# Editing a nanobody against a bacterial WbqC family protein

Our target is a bacterial WbqC family protein: MKIAIMQPYIFPYIGYFQLINAADIFVIYDDVNYIKQGWINRNYILANGKRQLITLELKGASSFKLINEITLGRNRKKLIKTIFQAYTKAPYFSEVFPLIEKILDFKNENLAAYITNSLENIIDFLDIRTDLVVSSRIEKSKDLKAQARVLDICRSLKGDAYINLTRGAALYSKDEFNKHSIKLYIIKKKDIAYKQFRNEYIHDLSIIDVLMFNPKDEIKKMLNAYELTE

Our starting nanobody, numbered sequentially along the chain: QVQLVESGGGLVQAGGSLRLSCAASGSEFGFNEAGWYRQAPGKQREVVATSDREGDAEYADSVKGRFTISRDNDKNTVDLQMNNLKPEDTADYYCRATELDVVGFEVDYWGQGTQVTVSS

A model of the two together, with the target as the first chain:
């Protein structure tokens, strides 16, 4: 049973969904401190031939709060309009925009729950069968940190493998994972390109961009466009 | 690969000062958010100070006015100046940094820790 663990990200890029797809259980890491100016509540879309940052507004966000202690601000209708204007002429707009509206219209003010709902809707749309679980609901030792906490989560879920990002590989000891009978895998995204509007391809945008420009069958192929190595 | 290396811990008498330094190597990018955490024996790890990419800082109430976080994005360092140290500041201190990946992942790094002991 392969485990992956990540903070909740709003409309993340396709590599996040590759990680979900590669795992049997994906843990939404809602009980760690919020990180300002990261990907939890922000991502890039395509607008006017360039990257445009979109931000899900938060109320009273702080690095001293856990992600599951943060509430939403009031900009969701503005985000819907921004996405409409950016993608109204995209080939799959009619199919995808109702999904985006449903996600953004979700009535829950808790940031972690809101993003969890968005991820659930997108993986359902993409026929990803991975189980999503919320870290704060997993029995684990409160004193553990970093690698030790990851190992304890894997033990609690009866996982025998953990999938980590290429850039995070140096933070985790393969030997320490092996002592717990857990294989450590590294995931690396392969190059992906597709036609956007008339612009030169801009890579690594939000999943919104991928959905708007690609048929579902092609996206499913993209979900497998990675390497998994020991 | 990215490594965070802390230095500057040690034994100091109450009222004294220490400067902790955290140096990052192997990063293609400057860090996004960086900070210092601490864990006293028998207690949970707690955030002490954070600095965003622009240098805006937040501090725990217990250290406000005594501790100052600073960062040098050119050298990839994050320092914690600790003044007027108290025995309750005794802990293992950990550097944390996040890196914004060009592929859209935020990667979270931790140092090995440096011990600070404040004697009365």

Every structure and every effect on binding here comes from computation rather than experiment.

## 1. E106R

We begin with E106R, which ranks far higher than the starting design. In the binder's CDR3, Glu106 lay against target Ile35 and Gly38. Arginine keeps Ile35, reaches Val32, and hydrogen-bonds to Gln7 and Asn33. Its long, hydrogen-donating side chain probably suits those amides, although the whole pose also shifts. This mutant becomes our baseline.

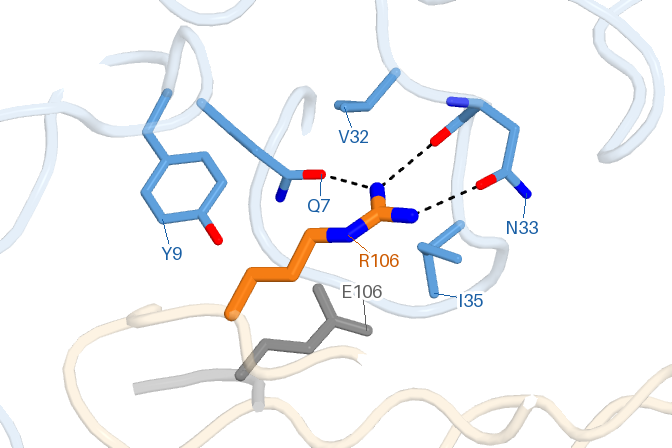
E106R near target Gln7, Asn33 and Ile35, with the old binder laid onto the new pose (old side chain gray, new orange, target blue). The close-ups each come from a single predicted structure, whose polar contacts are dashed; the text counts only contacts that most of the models share.

## 2. L100Y/G104T

L100Y/G104T gives a large predicted loss. In the baseline's CDR3, Leu100 rests on target Ile35, and the Gly104 backbone hydrogen-bonds to target Tyr9. The mutant cannot be placed reliably, so crowding by the larger side chains is only a guess.

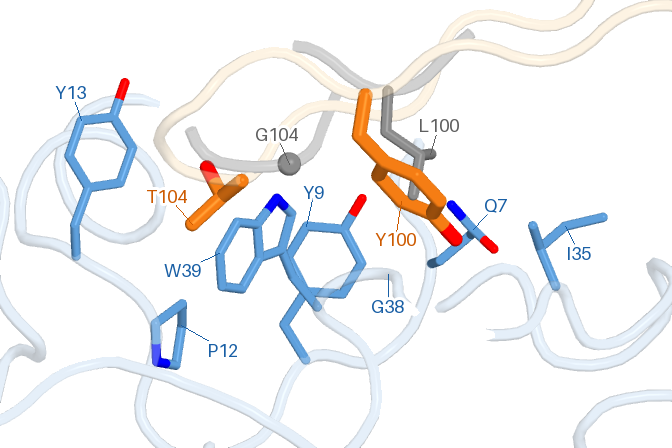
L100Y/G104T beside target Tyr9, Ile35 and Trp39.

## 3. L100A/R106Q

Next, L100A/R106Q ranks far lower. Alanine gives up leucine's contact with target Ile35 and only grazes Trp39. Glutamine reaches Ile35 and Tyr9, but lacks arginine's hydrogen bonds to Gln7 and Asn33. Either shortening could be responsible.

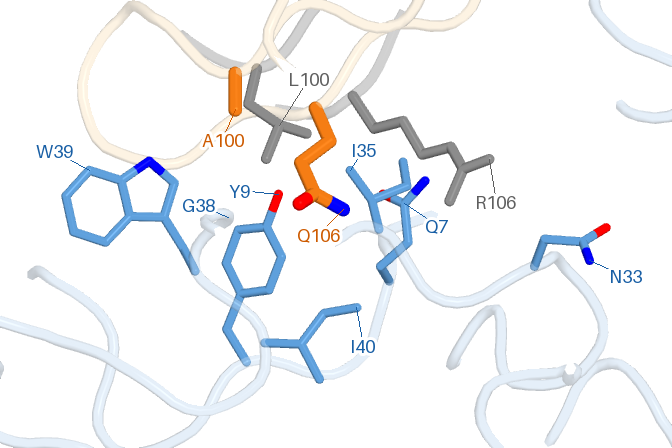
L100A/R106Q near target Gln7, Asn33, Ile35 and Trp39.

## 4. L100F/G104S

L100F/G104S is predicted to be strongly deleterious. Again we replace the binder residues touching target Ile35 and Tyr9, and again no dependable pose emerges. The loop may need glycine's flexibility or leucine's shape; we cannot separate them.

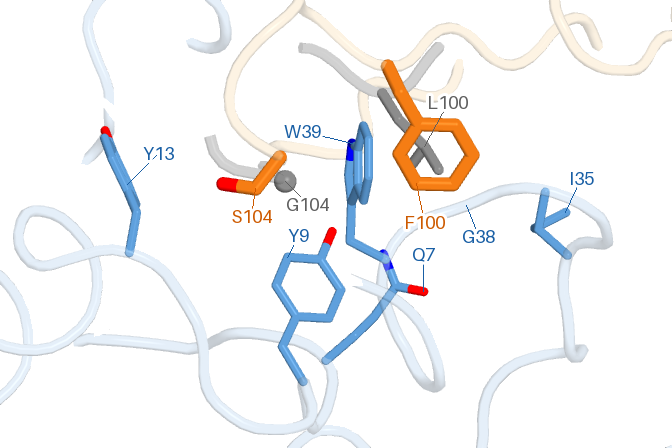
L100F/G104S beside target Tyr9, Ile35 and Trp39.

## 5. A34M

With A34M, in CDR1, we get a predicted loss. Neither residue contacts the target consistently, but neighboring binder Glu33 loses target Asn33 and Ile35. The bulkier methionine may disturb the loop indirectly.

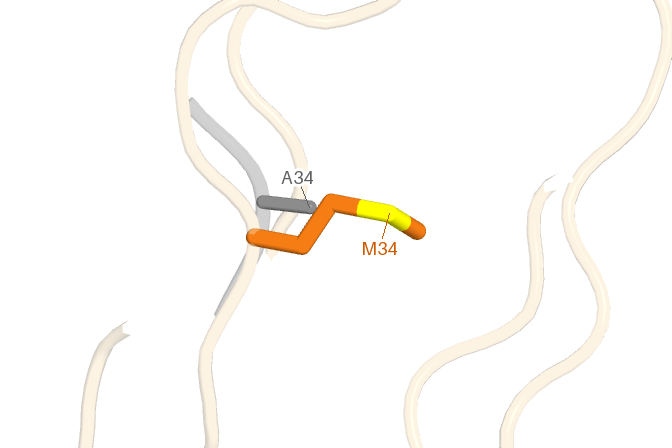
A34M, with no target residue close enough to draw.

## 6. E58Y/Y59L

The CDR2 mutant E58Y/Y59L ranks far lower. Binder Glu58 forms a salt bridge with target Lys36 and hydrogen-bonds to Ser62 and Ser63, while Tyr59 only brushes Phe64. The mutant's pose is uncertain. Removing the carboxylate is a plausible cause, though untested alone.

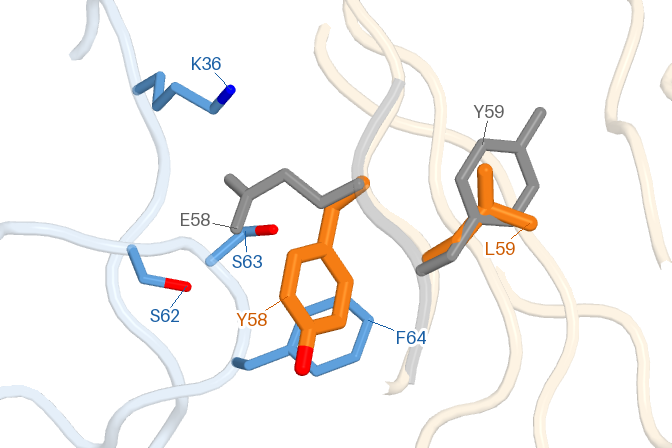
E58Y/Y59L laid onto the earlier pose, beside target Lys36, Ser62, Ser63 and Phe64.

## 7. G104Y/R106Q

For G104Y/R106Q, the predicted loss is large. Tyrosine trades glycine's backbone bond to target Tyr9 for contacts with Tyr13, Gly15 and Leu165. Glutamine stays by Gln7 and Ile35 but lets go of Asn33. The new aromatic contacts apparently cannot make up for what the pair removes.

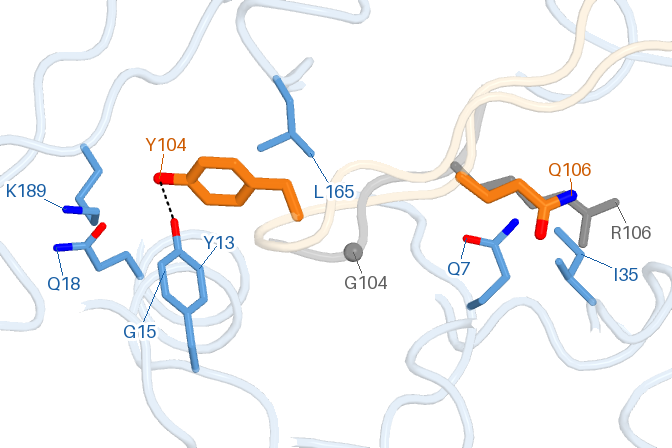
G104Y/R106Q near target Gln7, Tyr13, Ile35 and Leu165.

## 8. N32Y

N32Y ranks far below the baseline. Asn32, in the binder's CDR1, only skims target Ile35 and Gln37, and tyrosine finds no lasting partner. Meanwhile, binder Glu33 and Arg106 each lose a hydrogen bond to target Asn33, suggesting an indirect disturbance.

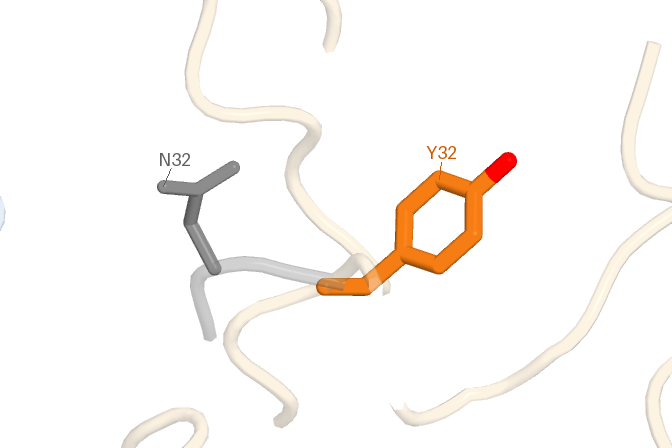
N32Y, with the old binder laid onto the new pose and no target residue close enough to draw.

## 9. V102R/V103F

V102R/V103F is predicted to be beneficial. In CDR3, Val102 hardly reached target Trp39; arginine lies against Trp39 and Tyr44 and hydrogen-bonds to the Asp204 backbone, despite the like charge of nearby Arg51. Phenylalanine keeps valine's contact with Tyr13 and adds Asp204. Together, the larger side chains seem to cover this aromatic surface better. We carry both forward.

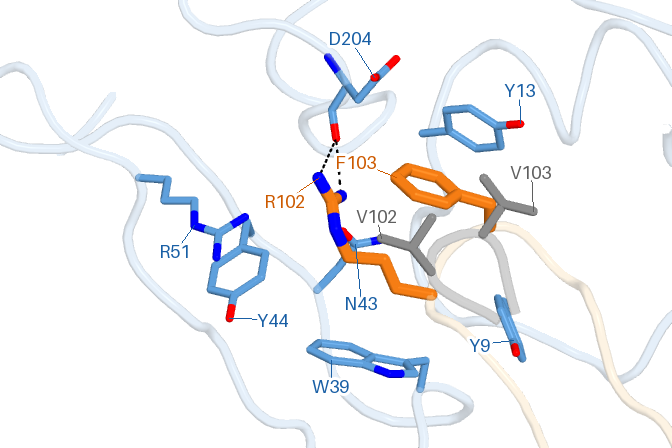
V102R/V103F near target Tyr13, Trp39, Tyr44 and Asp204, with the old binder laid onto the new pose.

## 10. R53I/V107S

R53I/V107S brings a predicted gain. In CDR2, Arg53 had no stable partner, whereas isoleucine settles against target Gln37. In CDR3, serine keeps valine's contact with target Leu171. Binder Glu33 and Arg106 also pick up hydrogen bonds to target Asn33. Neither edit can take sole credit, and both join the baseline.

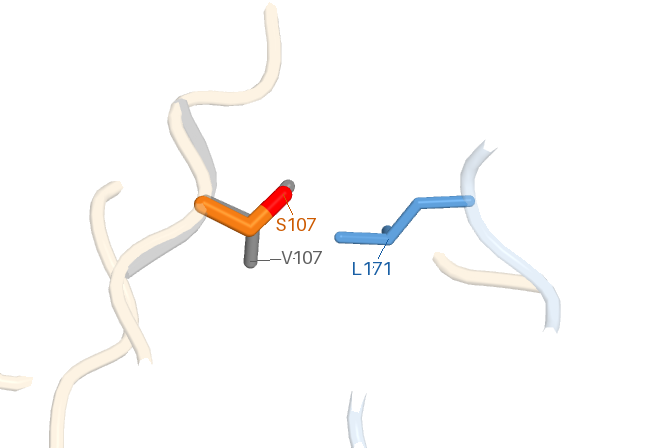
V107S beside target Leu171.

## 11. E33A/D101Y

E33A/D101Y ranks lower. Alanine still touches target Ile35 but cannot make glutamate's hydrogen bonds to Asn33 and Ser63. In CDR3, tyrosine keeps the backbone bond to target Tyr9, but swaps aspartate's salt bridge with Arg167 for packing against Arg167 and Leu165. Either carboxylate, or both, may matter.

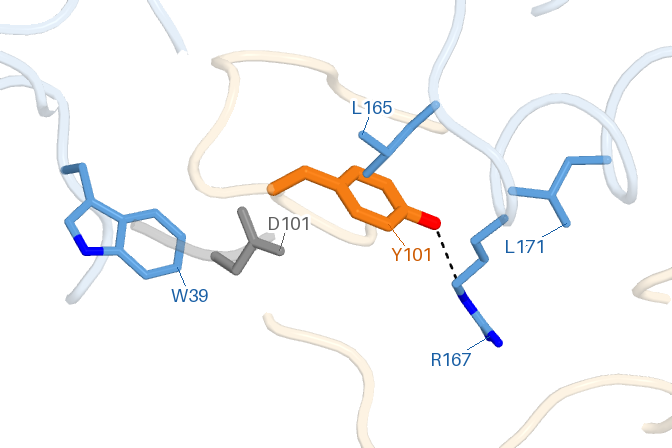
D101Y near target Leu165 and Arg167.

## 12. R96I

R96I is predicted to be deleterious. Arg96, at the base of CDR3, hydrogen-bonds to target Asn33; isoleucine makes no persistent contact. Binder Glu33 and Arg106 each lose a bond to that asparagine too, so Arg96 probably supports a shared polar network.

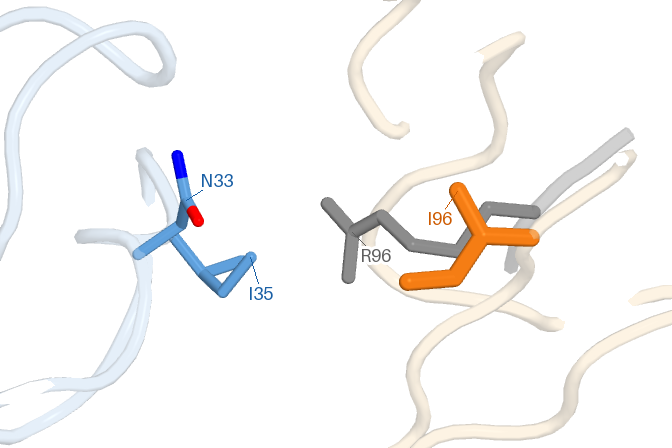
R96I near target Asn33 and Ile35.

## 13. S107F

The S107F mutant ranks lower. Phenylalanine keeps serine's contact with target Leu171 and adds Gly168, but binder Asp101 loses its backbone bond to target Tyr9. The ring may nudge CDR3 out of position.

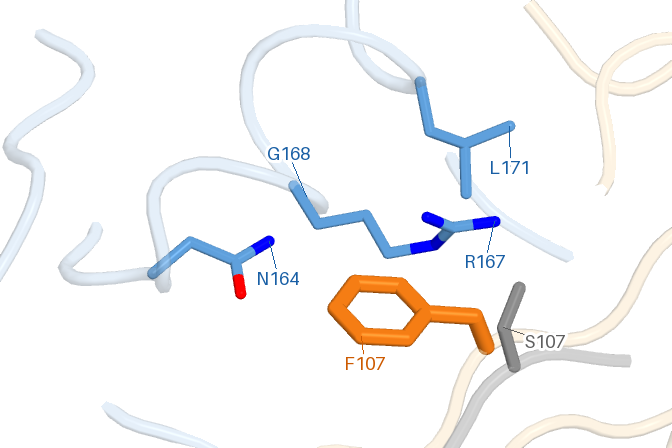
S107F beside target Gly168 and Leu171.

## 14. N32K

N32K produces a predicted loss. Where asparagine brushed target Ile35 and Lys36, lysine hydrogen-bonds to the Gln37 backbone. However, binder Leu100 leaves target Ile35, and the bond to target Tyr9 passes from binder Asp101 to Gly104. As with tyrosine, a larger residue here seems to unsettle other contacts.

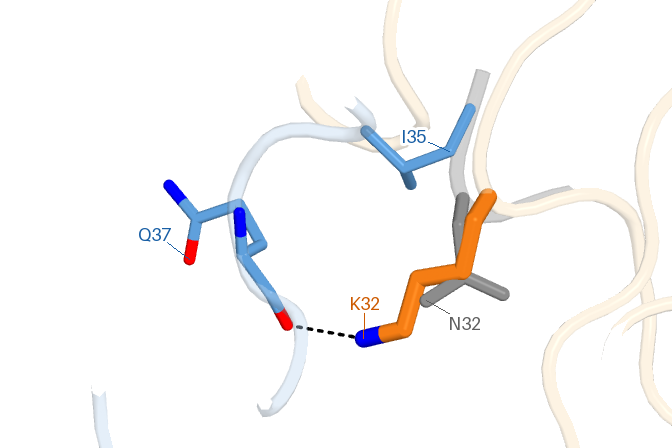
N32K beside target Ile35 and Gln37.

## 15. E33L/F105G

E33L/F105G ranks below the baseline. Leucine touches target Ile35 and Ser63 without glutamate's hydrogen bonds. Glycine removes the CDR3 ring that covered target Arg167, Gly168 and Leu171, and binder Glu58 loses its salt bridge to target Lys36. Any of these could contribute.

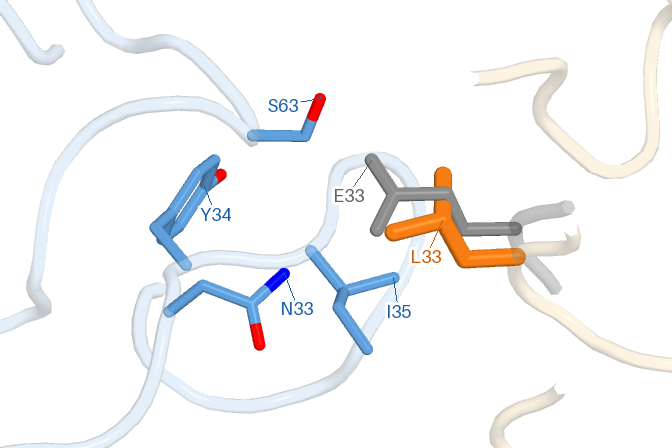
E33L near target Asn33, Ile35 and Ser63.

## The resulting design

The best design, from mutant 10, carries R53I/V102R/V103F/E106R/V107S. It ranks far higher than the start, with a confidently predicted interface.

Its sequence: QVQLVESGGGLVQAGGSLRLSCAASGSEFGFNEAGWYRQAPGKQREVVATSDIEGDAEYADSVKGRFTISRDNDKNTVDLQMNNLKPEDTADYYCRATELDRFGFRSDYWGQGTQVTVSS

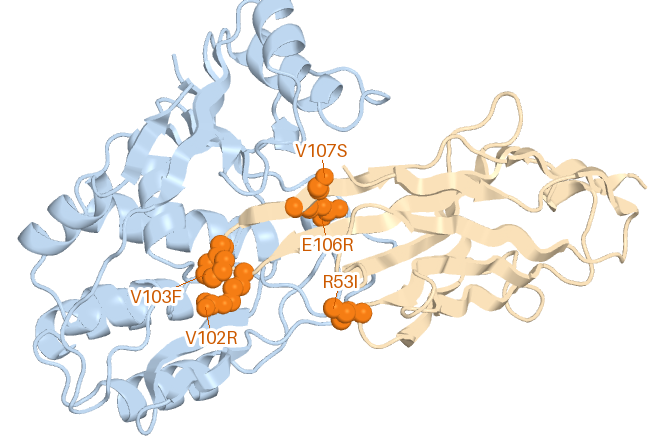
The final complex, target pale blue and binder pale orange, with side chains that differ from the start as orange spheres.

## What this target wants

The predictions favor a polar network around target Asn33, built from binder Arg106, Arg96 and Glu33, with the arginines supported by single edits. They also favor keeping acids opposite the target's positive charges: binder Glu58 at Lys36, and Asp101 at Arg167.

In CDR3, they favor arginine at 102 together with phenylalanine at 103, against target Trp39, Tyr44 and Tyr13. Binder Leu100 on Ile35, Phe105 by Leu171, and a flexible Gly104 look worth keeping, although each was changed only in combination. Isoleucine at binder 53, against target Gln37, is favored together with a small serine at 107.

The predictions argue against added bulk at binder positions 32, 34 and 107, and against trading the polar anchors for hydrophobic side chains. On this target, a new contact can come at the cost of established ones elsewhere.